The target is an N-acetyltransferase, an enzyme that transfers acetyl groups to amines. Its site, approached here by an antibody Fv, spans strands bearing acidic and aromatic side chains, a short loop and a neighbouring helix.

Target sequence: MQVKQETNEDEGVFFLEENGQRLGEMRYALIDGNEMEIYHTEVAEDQQGKNLGKELIEAGVNYARKSHFKIVPSCTFARATFARNKDYRDVLA

Starting antibody: VH: QVQLVQSGAEVKKPGASVKVSCKAFGYTSTIENPHWVRQAPGQGLEWVGWIHGKNSFTNYAQKFQGRVTMTRDTSISTAYMELSRLRSDDTAVYYCARQDPRYWIFYIWGQGTMVTVSS VL: DIQMTQSPSSVSASVGDRVTIACRASESIVEFINWYQQRPGKAPQLLIYAASNLHSGVPSRFSGSGSGTDFTLTINSLQPEDFATYYCQQYLREPLTFGGGTKLEIK

Structure prediction before any mutation:
Amino acid sequence: MQVKQETNEDEGVFFLEENGQRLGEMRYALIDGNEMEIYHTEVAEDQQGKNLGKELIEAGVNYARKSHFKIVPSCTFARATFARNKDYRDVLA
Amino acid sequence: QVQLVQSGAEVKKPGASVKVSCKAFGYTSTIENPHWVRQAPGQGLEWVGWIHGKNSFTNYAQKFQGRVTMTRDTSISTAYMELSRLRSDDTAVYYCARQDPRYWIFYIWGQGTMVTVSS
Amino acid sequence: DIQMTQSPSSVSASVGDRVTIACRASESIVEFINWYQQRPGKAPQLLIYAASNLHSGVPSRFSGSGSGTDFTLTINSLQPEDFATYYCQQYLREPLTFGGGTKLEIK
Repeated sequence: MQVKQETNEDEGVFFLEENGQRLGEMRYALIDGNEMEIYHTEVAEDQQGKNLGKELIEAGVNYARKSHFKIVPSCTFARATFARNKDYRDVLA
Repeated sequence: QVQLVQSGAEVKKPGASVKVSCKAFGYTSTIENPHWVRQAPGQGLEWVGWIHGKNSFTNYAQKFQGRVTMTRDTSISTAYMELSRLRSDDTAVYYCARQDPRYWIFYIWGQGTMVTVSS
Repeated sequence: DIQMTQSPSSVSASVGDRVTIACRASESIVEFINWYQQRPGKAPQLLIYAASNLHSGVPSRFSGSGSGTDFTLTINSLQPEDFATYYCQQYLREPLTFGGGTKLEIK
């Protein structure tokens, strides 16, 4: 299952989808100074424990690397994920 | 320095609605990620929810889902919280607080708005 | 929901005393905890963020420590202005939750 991305100007969402059902999503907004604020991460209750939240964050990290953004993890899940994964610190604001 | 000023105290009957305002003054004209926290008389603090400072995204504590609406008007630097179908246990001081997304702290709070619900 | 259990609920102490307030999370919150002071009739004010960092302007007699589930706020050499209610607050996951508060009273 591959993470998909939709963008609209300076906002966007990364999401996981199966058979038309959204299993998880991560919302972001681009703010000044080339920063990407991750402000919401949500995973469907029946999908908990499948590490989907981390897959969404990782897709966001890869996007920030390619786009030369720094991430502001204002979502509490994103903040915890960044605290636990030193490999993501190159894009931490 | 940013200062948050809230609307005045309100007395409501059960079943009514209340809308509390929170206006920002100071360096910025926009309240960054407003949060709302309430405190019943003699009780602790309870988080109600938040609205994104840039867009209309909101997230509410489950117990308020369906009864609370948070909005903002950036042209006047004001955030709003509306609570409907009021009950006596909604009697509380309602605080707005500014959260900086970089630090996840509530370092600036409004003075609070007392909402009393009684028949 | 992450429950924050704060103890004691109240404490009576004298100016100059050392006071320690405890906060326990129902699951690990790493260091995603803040401490607030609330004077009677006033809004809460930030004291400590991320378990151990003093907010700007907070006196050095305040300190925070802990990681995981067990956290403490310590006030060394109490001053008259320190008599207030203190709250811990986790921010690992929504809903954001507060401890029940510790009321610090003058003896």

All structures and binding outcomes here come from computational prediction, not measurement. Numbering is sequential along each chain. Antibody residues are labelled heavy or light, and unlabelled residues belong to the target.

At the start, heavy W50, H52 and F57 in CDR-H2 gather around the target's Y39. CDR-H3 stretches from E35 and E37 to R79, while the light chain meets the helix at R79 and A80. Each step modifies the incumbent, the best design so far, and is compared with it.

Heavy W50Y with light L96F underperforms in silico. The tryptophan rests against Y39, whereas the leucine has no stable partner. The variant cannot be placed reliably on the target, so its contacts offer no explanation.

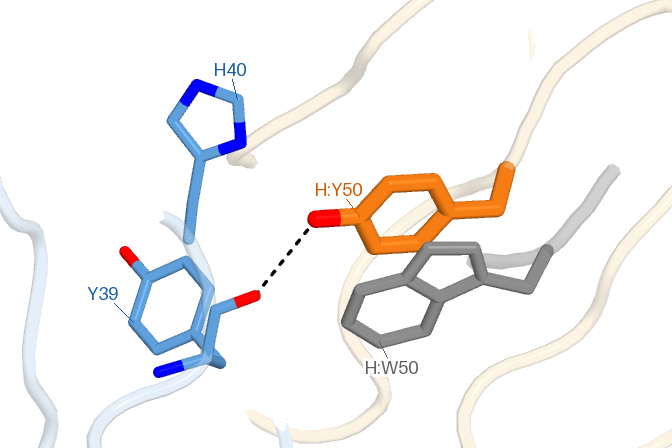
Heavy W50Y near Y39 and H40, with the old side chain in gray, the new in orange and target residues in blue. Dashes in these pictures mark polar contacts in a single prediction; the text follows the consensus of the predictions, so the two can differ.

Heavy N59L with heavy R102G is predicted to be harmful. Heavy position 59 makes no lasting contact in either form. Glycine removes the arginine's packing and salt bridge with E35, and heavy P101 leaves E37. Lost charge pairing and a looser loop are plausible causes.

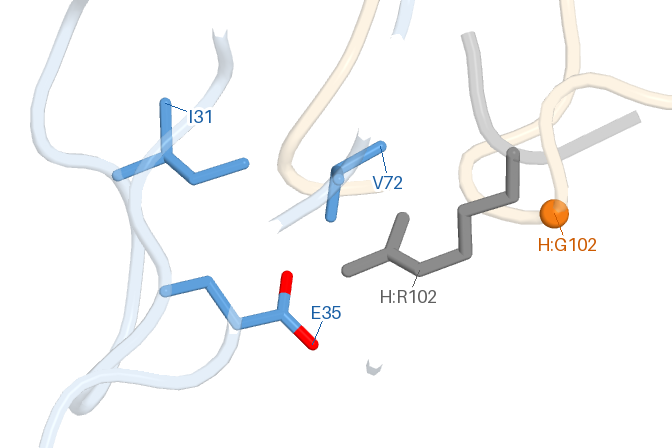
Heavy R102G beside I31, E35 and V72.

Heavy P101I with light F32L outperforms the incumbent in silico, and both substitutions carry forward. Proline lies against E37 alone; isoleucine also reaches V72 and S74. This broader packing may outweigh the costs: light position 32 trades contact with R79 for a graze of A80, and heavy N33 loses its hydrogen bond to E37.

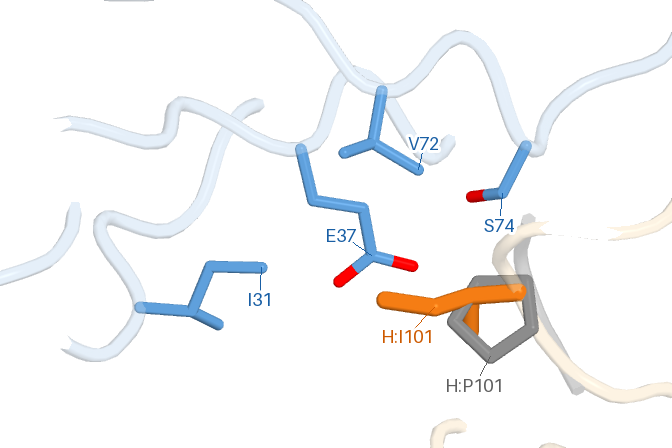
Heavy P101I among I31, E37, V72 and S74.

In the next step, light Y91R is predicted to be very harmful. The CDR-L3 tyrosine only brushes T76 and R79, yet replacing it leaves no dependable binding arrangement. A positive charge so near R79 may be unwelcome, or the ring may support the antibody's own loops.

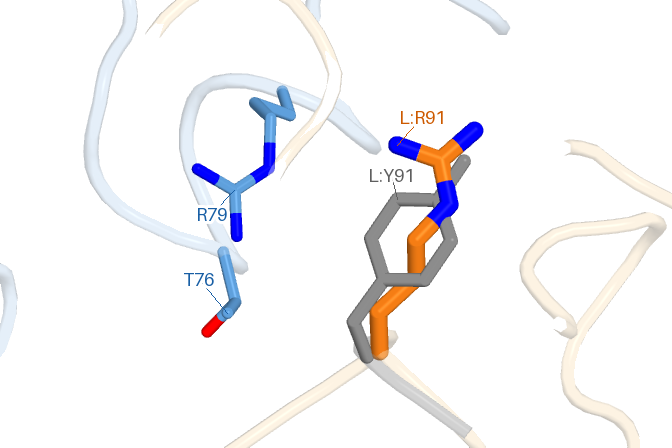
Light Y91R near T76 and R79, with the variant overlaid on the earlier pose.

Heavy I101H with light V30Q underperforms in silico. Histidine exchanges the isoleucine's packing for a hydrogen bond to E35, while glutamine, like valine, only skims the helix. Hydrogen bonds also appear from heavy N33 to E37 and light E94 to T76. These polar gains apparently do not replace a good nonpolar fit.

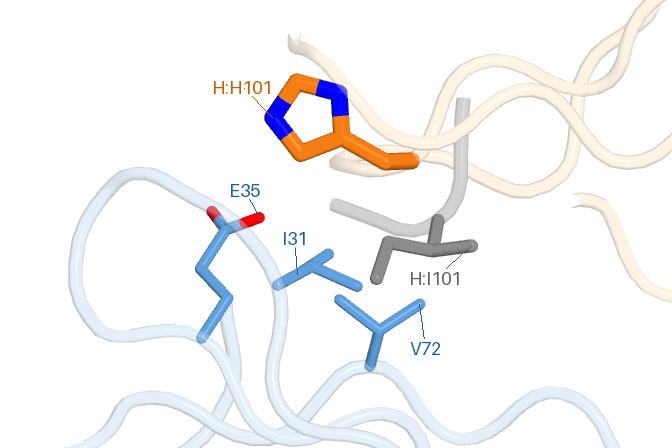
Heavy I101H near I31, E35 and V72, with the old antibody overlaid on the new pose.

Heavy W104M is predicted to be very helpful and joins the incumbent. Tryptophan at this stage leans only on R79; methionine lies along S74, C75, T76 and R79. R79 also gains a hydrogen bond with the heavy I101 backbone and packing from light L32 and Y91. A slimmer, flexible side chain probably follows the target's loop better and lets both chains settle around the arginine.

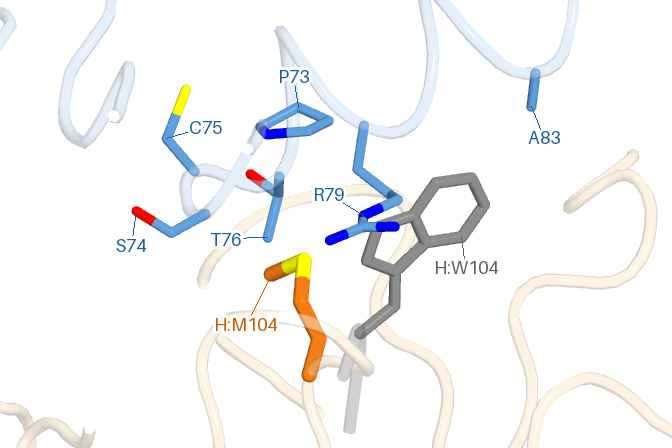
Heavy W104M beside S74, C75, T76 and R79.

Heavy M104H with light L32A underperforms by a wide margin in silico. Histidine hydrogen-bonds to R79 and the P73 backbone but packs only against R79, and alanine gives up the leucine's contacts with R79, A80 and A83. The backbone bonds from heavy I101 and R102 to the target's R79 also vanish. Either substitution could be disturbing the fit.

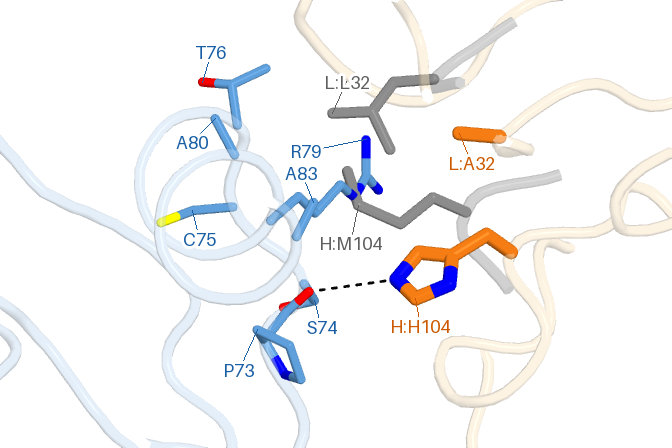
Heavy M104H and light L32A around P73, S74, T76, R79, A80 and A83.

The pair heavy F57E and heavy Q99I is predicted to be strongly harmful. Phenylalanine covers R27, Y39 and H40, whereas glutamate scarcely reaches H40. Heavy W50 loses Y39, and heavy N55 loses its bond to E11. Heavy position 99 surrenders only a faint contact with S74, so replacing a ring with a charge near acidic strands is the likelier cause.

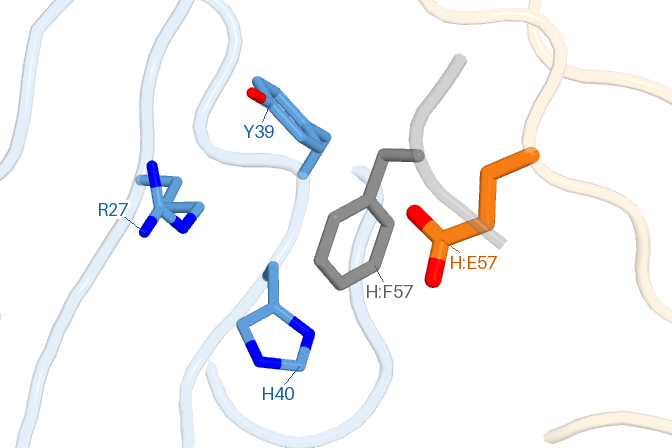
Heavy F57E facing R27, Y39 and H40.

Heavy R102Y with light L92Y greatly outperforms the incumbent in silico and replaces it. Heavy Y102 swaps the E35 salt bridge for a hydrogen bond, lays its ring against E35 and V72, and keeps the backbone bond to R79. Light Y92 stays on A80 and adds a hydrogen bond to R84, while light E94 now engages T76. Each tyrosine supplies both packing and a polar bond, though their contributions cannot be separated.

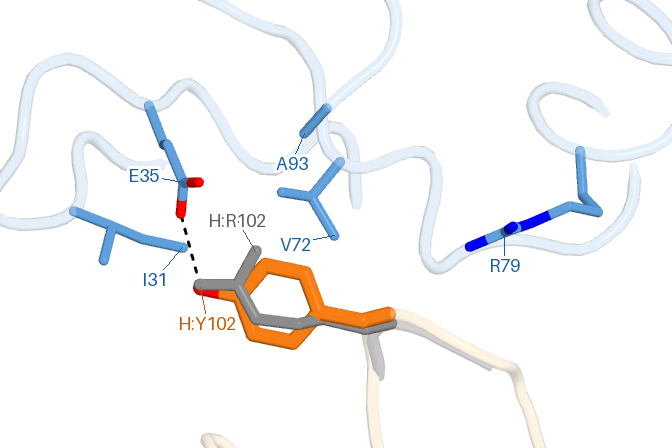
Heavy R102Y among I31, E35, V72 and R79.

On its own, light Y91L underperforms severely in silico. The tyrosine now sits against R79, but leucine merely grazes T76. Heavy M104 loses its packing on T76, light L32 leaves A83, and light E94 loses its backbone bond to T76. New hydrogen bonds elsewhere do not compensate, suggesting that the tyrosine helps organise its neighbours.

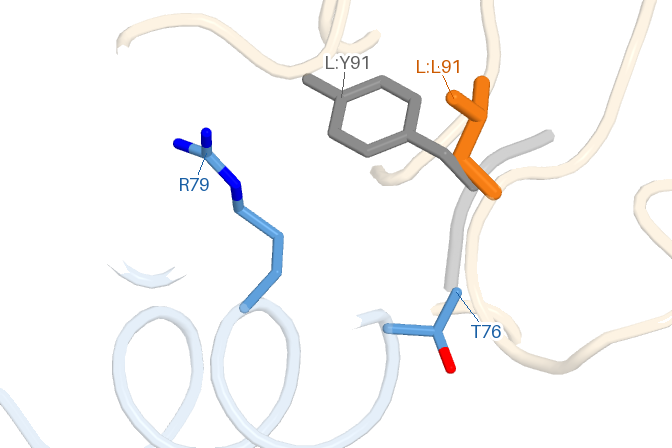
Light Y91L beside T76 and R79.

Combining heavy Y102V with light Y91F is predicted to be very harmful. Valine keeps the backbone bond to R79 but abandons E35 and V72. Phenylalanine still lies against R79. The visible loss is on the heavy chain, although the missing hydroxyl of light Y91 may matter too.

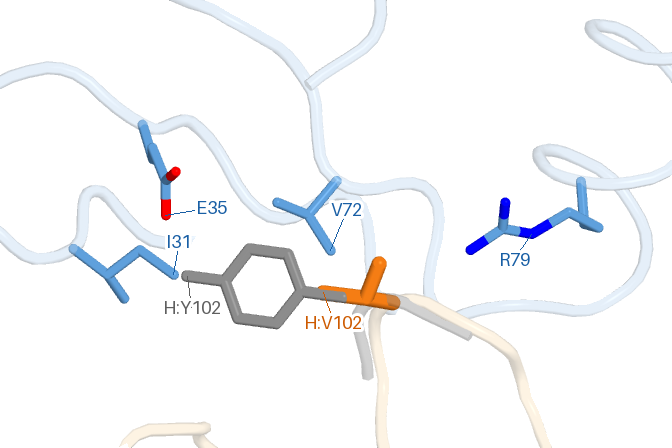
Heavy Y102V near I31, E35, V72 and R79.

Light R93K is predicted to be harmless but brings no gain, so the incumbent stays. Both side chains are positive and only skim T76, consistent with a conservative substitution at the rim.

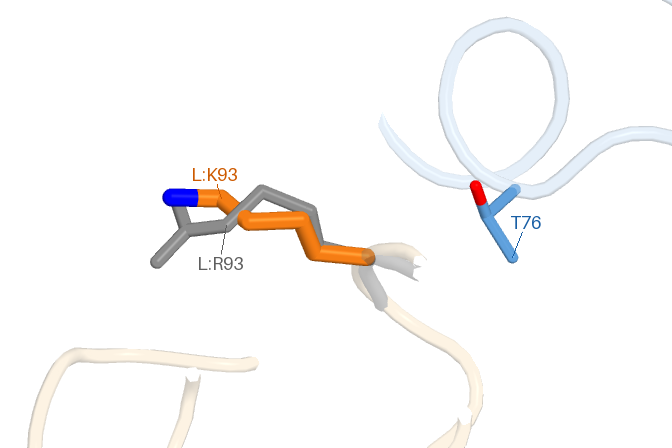
Light R93K next to T76.

Heavy H52N with heavy I101Y underperforms sharply in silico. Asparagine preserves the hydrogen bond to E37 but not the histidine's packing on E37 and Y39. Tyrosine reaches I31 and V72 while losing E37, S74 and the backbone bond to R79. Heavy W50 and Y102 lose packing as well. One replacement may be too small and the other too bulky.

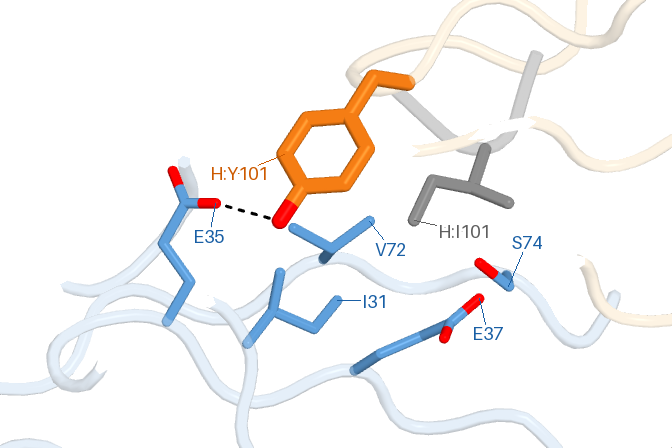
Heavy I101Y among I31, E35, E37, V72 and S74.

Light V30L performs about like the incumbent in silico and is not kept. Valine rests on A83, whereas leucine loosely touches A80, A83 and R84. Light L32 and E94 lose some packing, and heavy N33 gains a bond to the target's E37. This edge seems to tolerate a slightly larger aliphatic group.

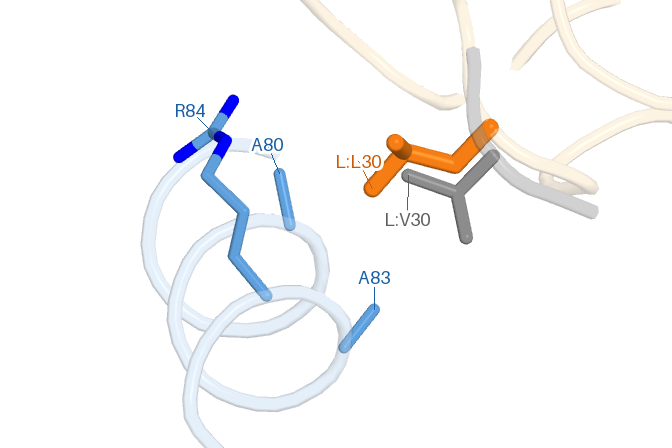
Light V30L alongside A80, A83 and R84.

Together, heavy W50I and light Y92L are predicted to be highly harmful. They remove the ring on Y39 and the tyrosine spanning A80 and R84. Weakening both sides of the site may be responsible, but the variant's placement is too uncertain to interpret.

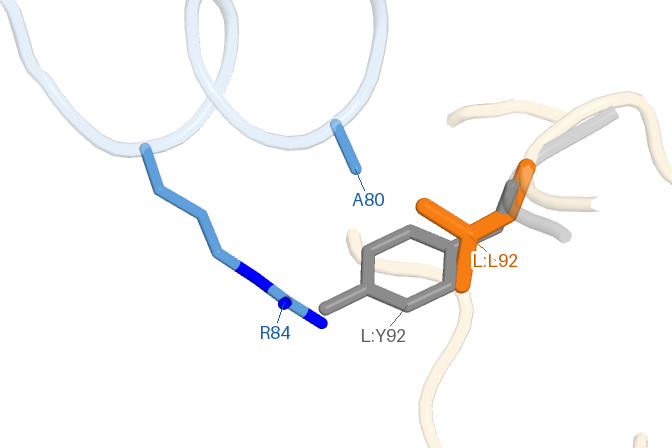
Light Y92L near A80 and R84.

Heavy H52F with light Y91L underperforms greatly in silico. Phenylalanine contacts A29, E37 and Y39 but cannot make the histidine's hydrogen bond. Leucine again lets go of R79, as does the heavy I101 backbone. Because light Y91L is very costly alone, this step says little about heavy H52F.

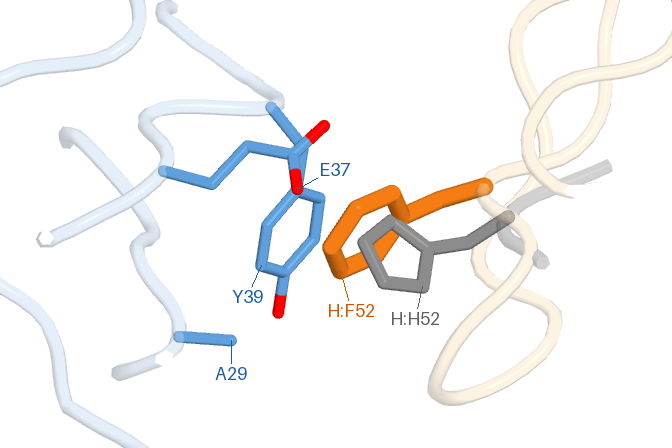
Heavy H52F facing A29, E37 and Y39.

Light L32V with light Y91S is predicted to be very harmful. Valine loses the leucine's hold on the helix, and serine only brushes T76, so neither packs against R79. Backbone bonds from heavy I101 and light E94 disappear, though light Y92 gains one to T76. The smaller side chains probably leave the helix poorly covered.

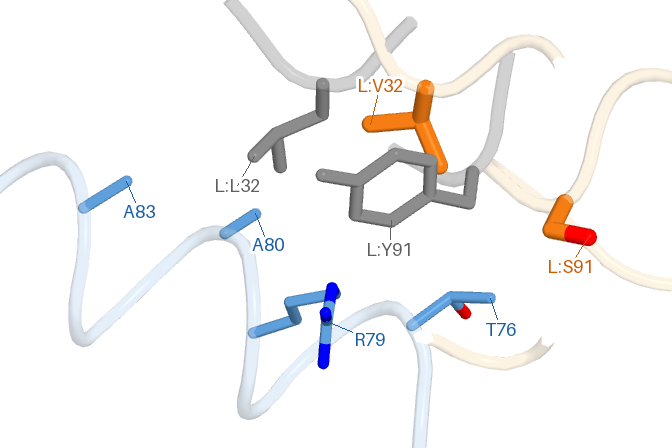
Light L32V and light Y91S around T76, R79, A80 and A83.

The best design overall carries heavy P101I, R102Y and W104M with light F32L and L92Y. It far outperforms the starting antibody in silico, and its interface is predicted with confidence.

Final antibody: VH: QVQLVQSGAEVKKPGASVKVSCKAFGYTSTIENPHWVRQAPGQGLEWVGWIHGKNSFTNYAQKFQGRVTMTRDTSISTAYMELSRLRSDDTAVYYCARQDIYYMIFYIWGQGTMVTVSS VL: DIQMTQSPSSVSASVGDRVTIACRASESIVELINWYQQRPGKAPQLLIYAASNLHSGVPSRFSGSGSGTDFTLTINSLQPEDFATYYCQQYYREPLTFGGGTKLEIK

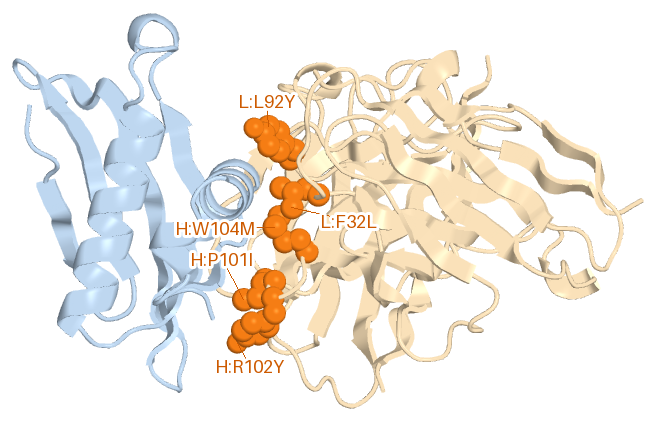
The whole final complex, with the target in pale blue, the antibody in pale orange and side chains that differ from the start as orange spheres.

On the strands, the predictions favor packing combined with hydrogen bonds to the acids. Rings at heavy positions 50, 52 and 57 surround Y39, while heavy H52 bonds to E37 and heavy N55 to E11 and Y39. A branched aliphatic side chain at heavy 101 and a tyrosine at heavy 102 cover V72 and the nearby glutamates.

On the loop and helix, they favor enclosing R79 from both chains, with flexible methionine at heavy 104, leucine at light 32, tyrosine at light 91 and hydrogen bonds from the CDR-H3 backbone. A tyrosine at light 92 extends the interface to R84, and light positions 30 and 93 tolerate conservative changes. The predictions argue against shrinking the central side chains, replacing interface rings with charges, or trading close nonpolar packing for extra hydrogen bonds.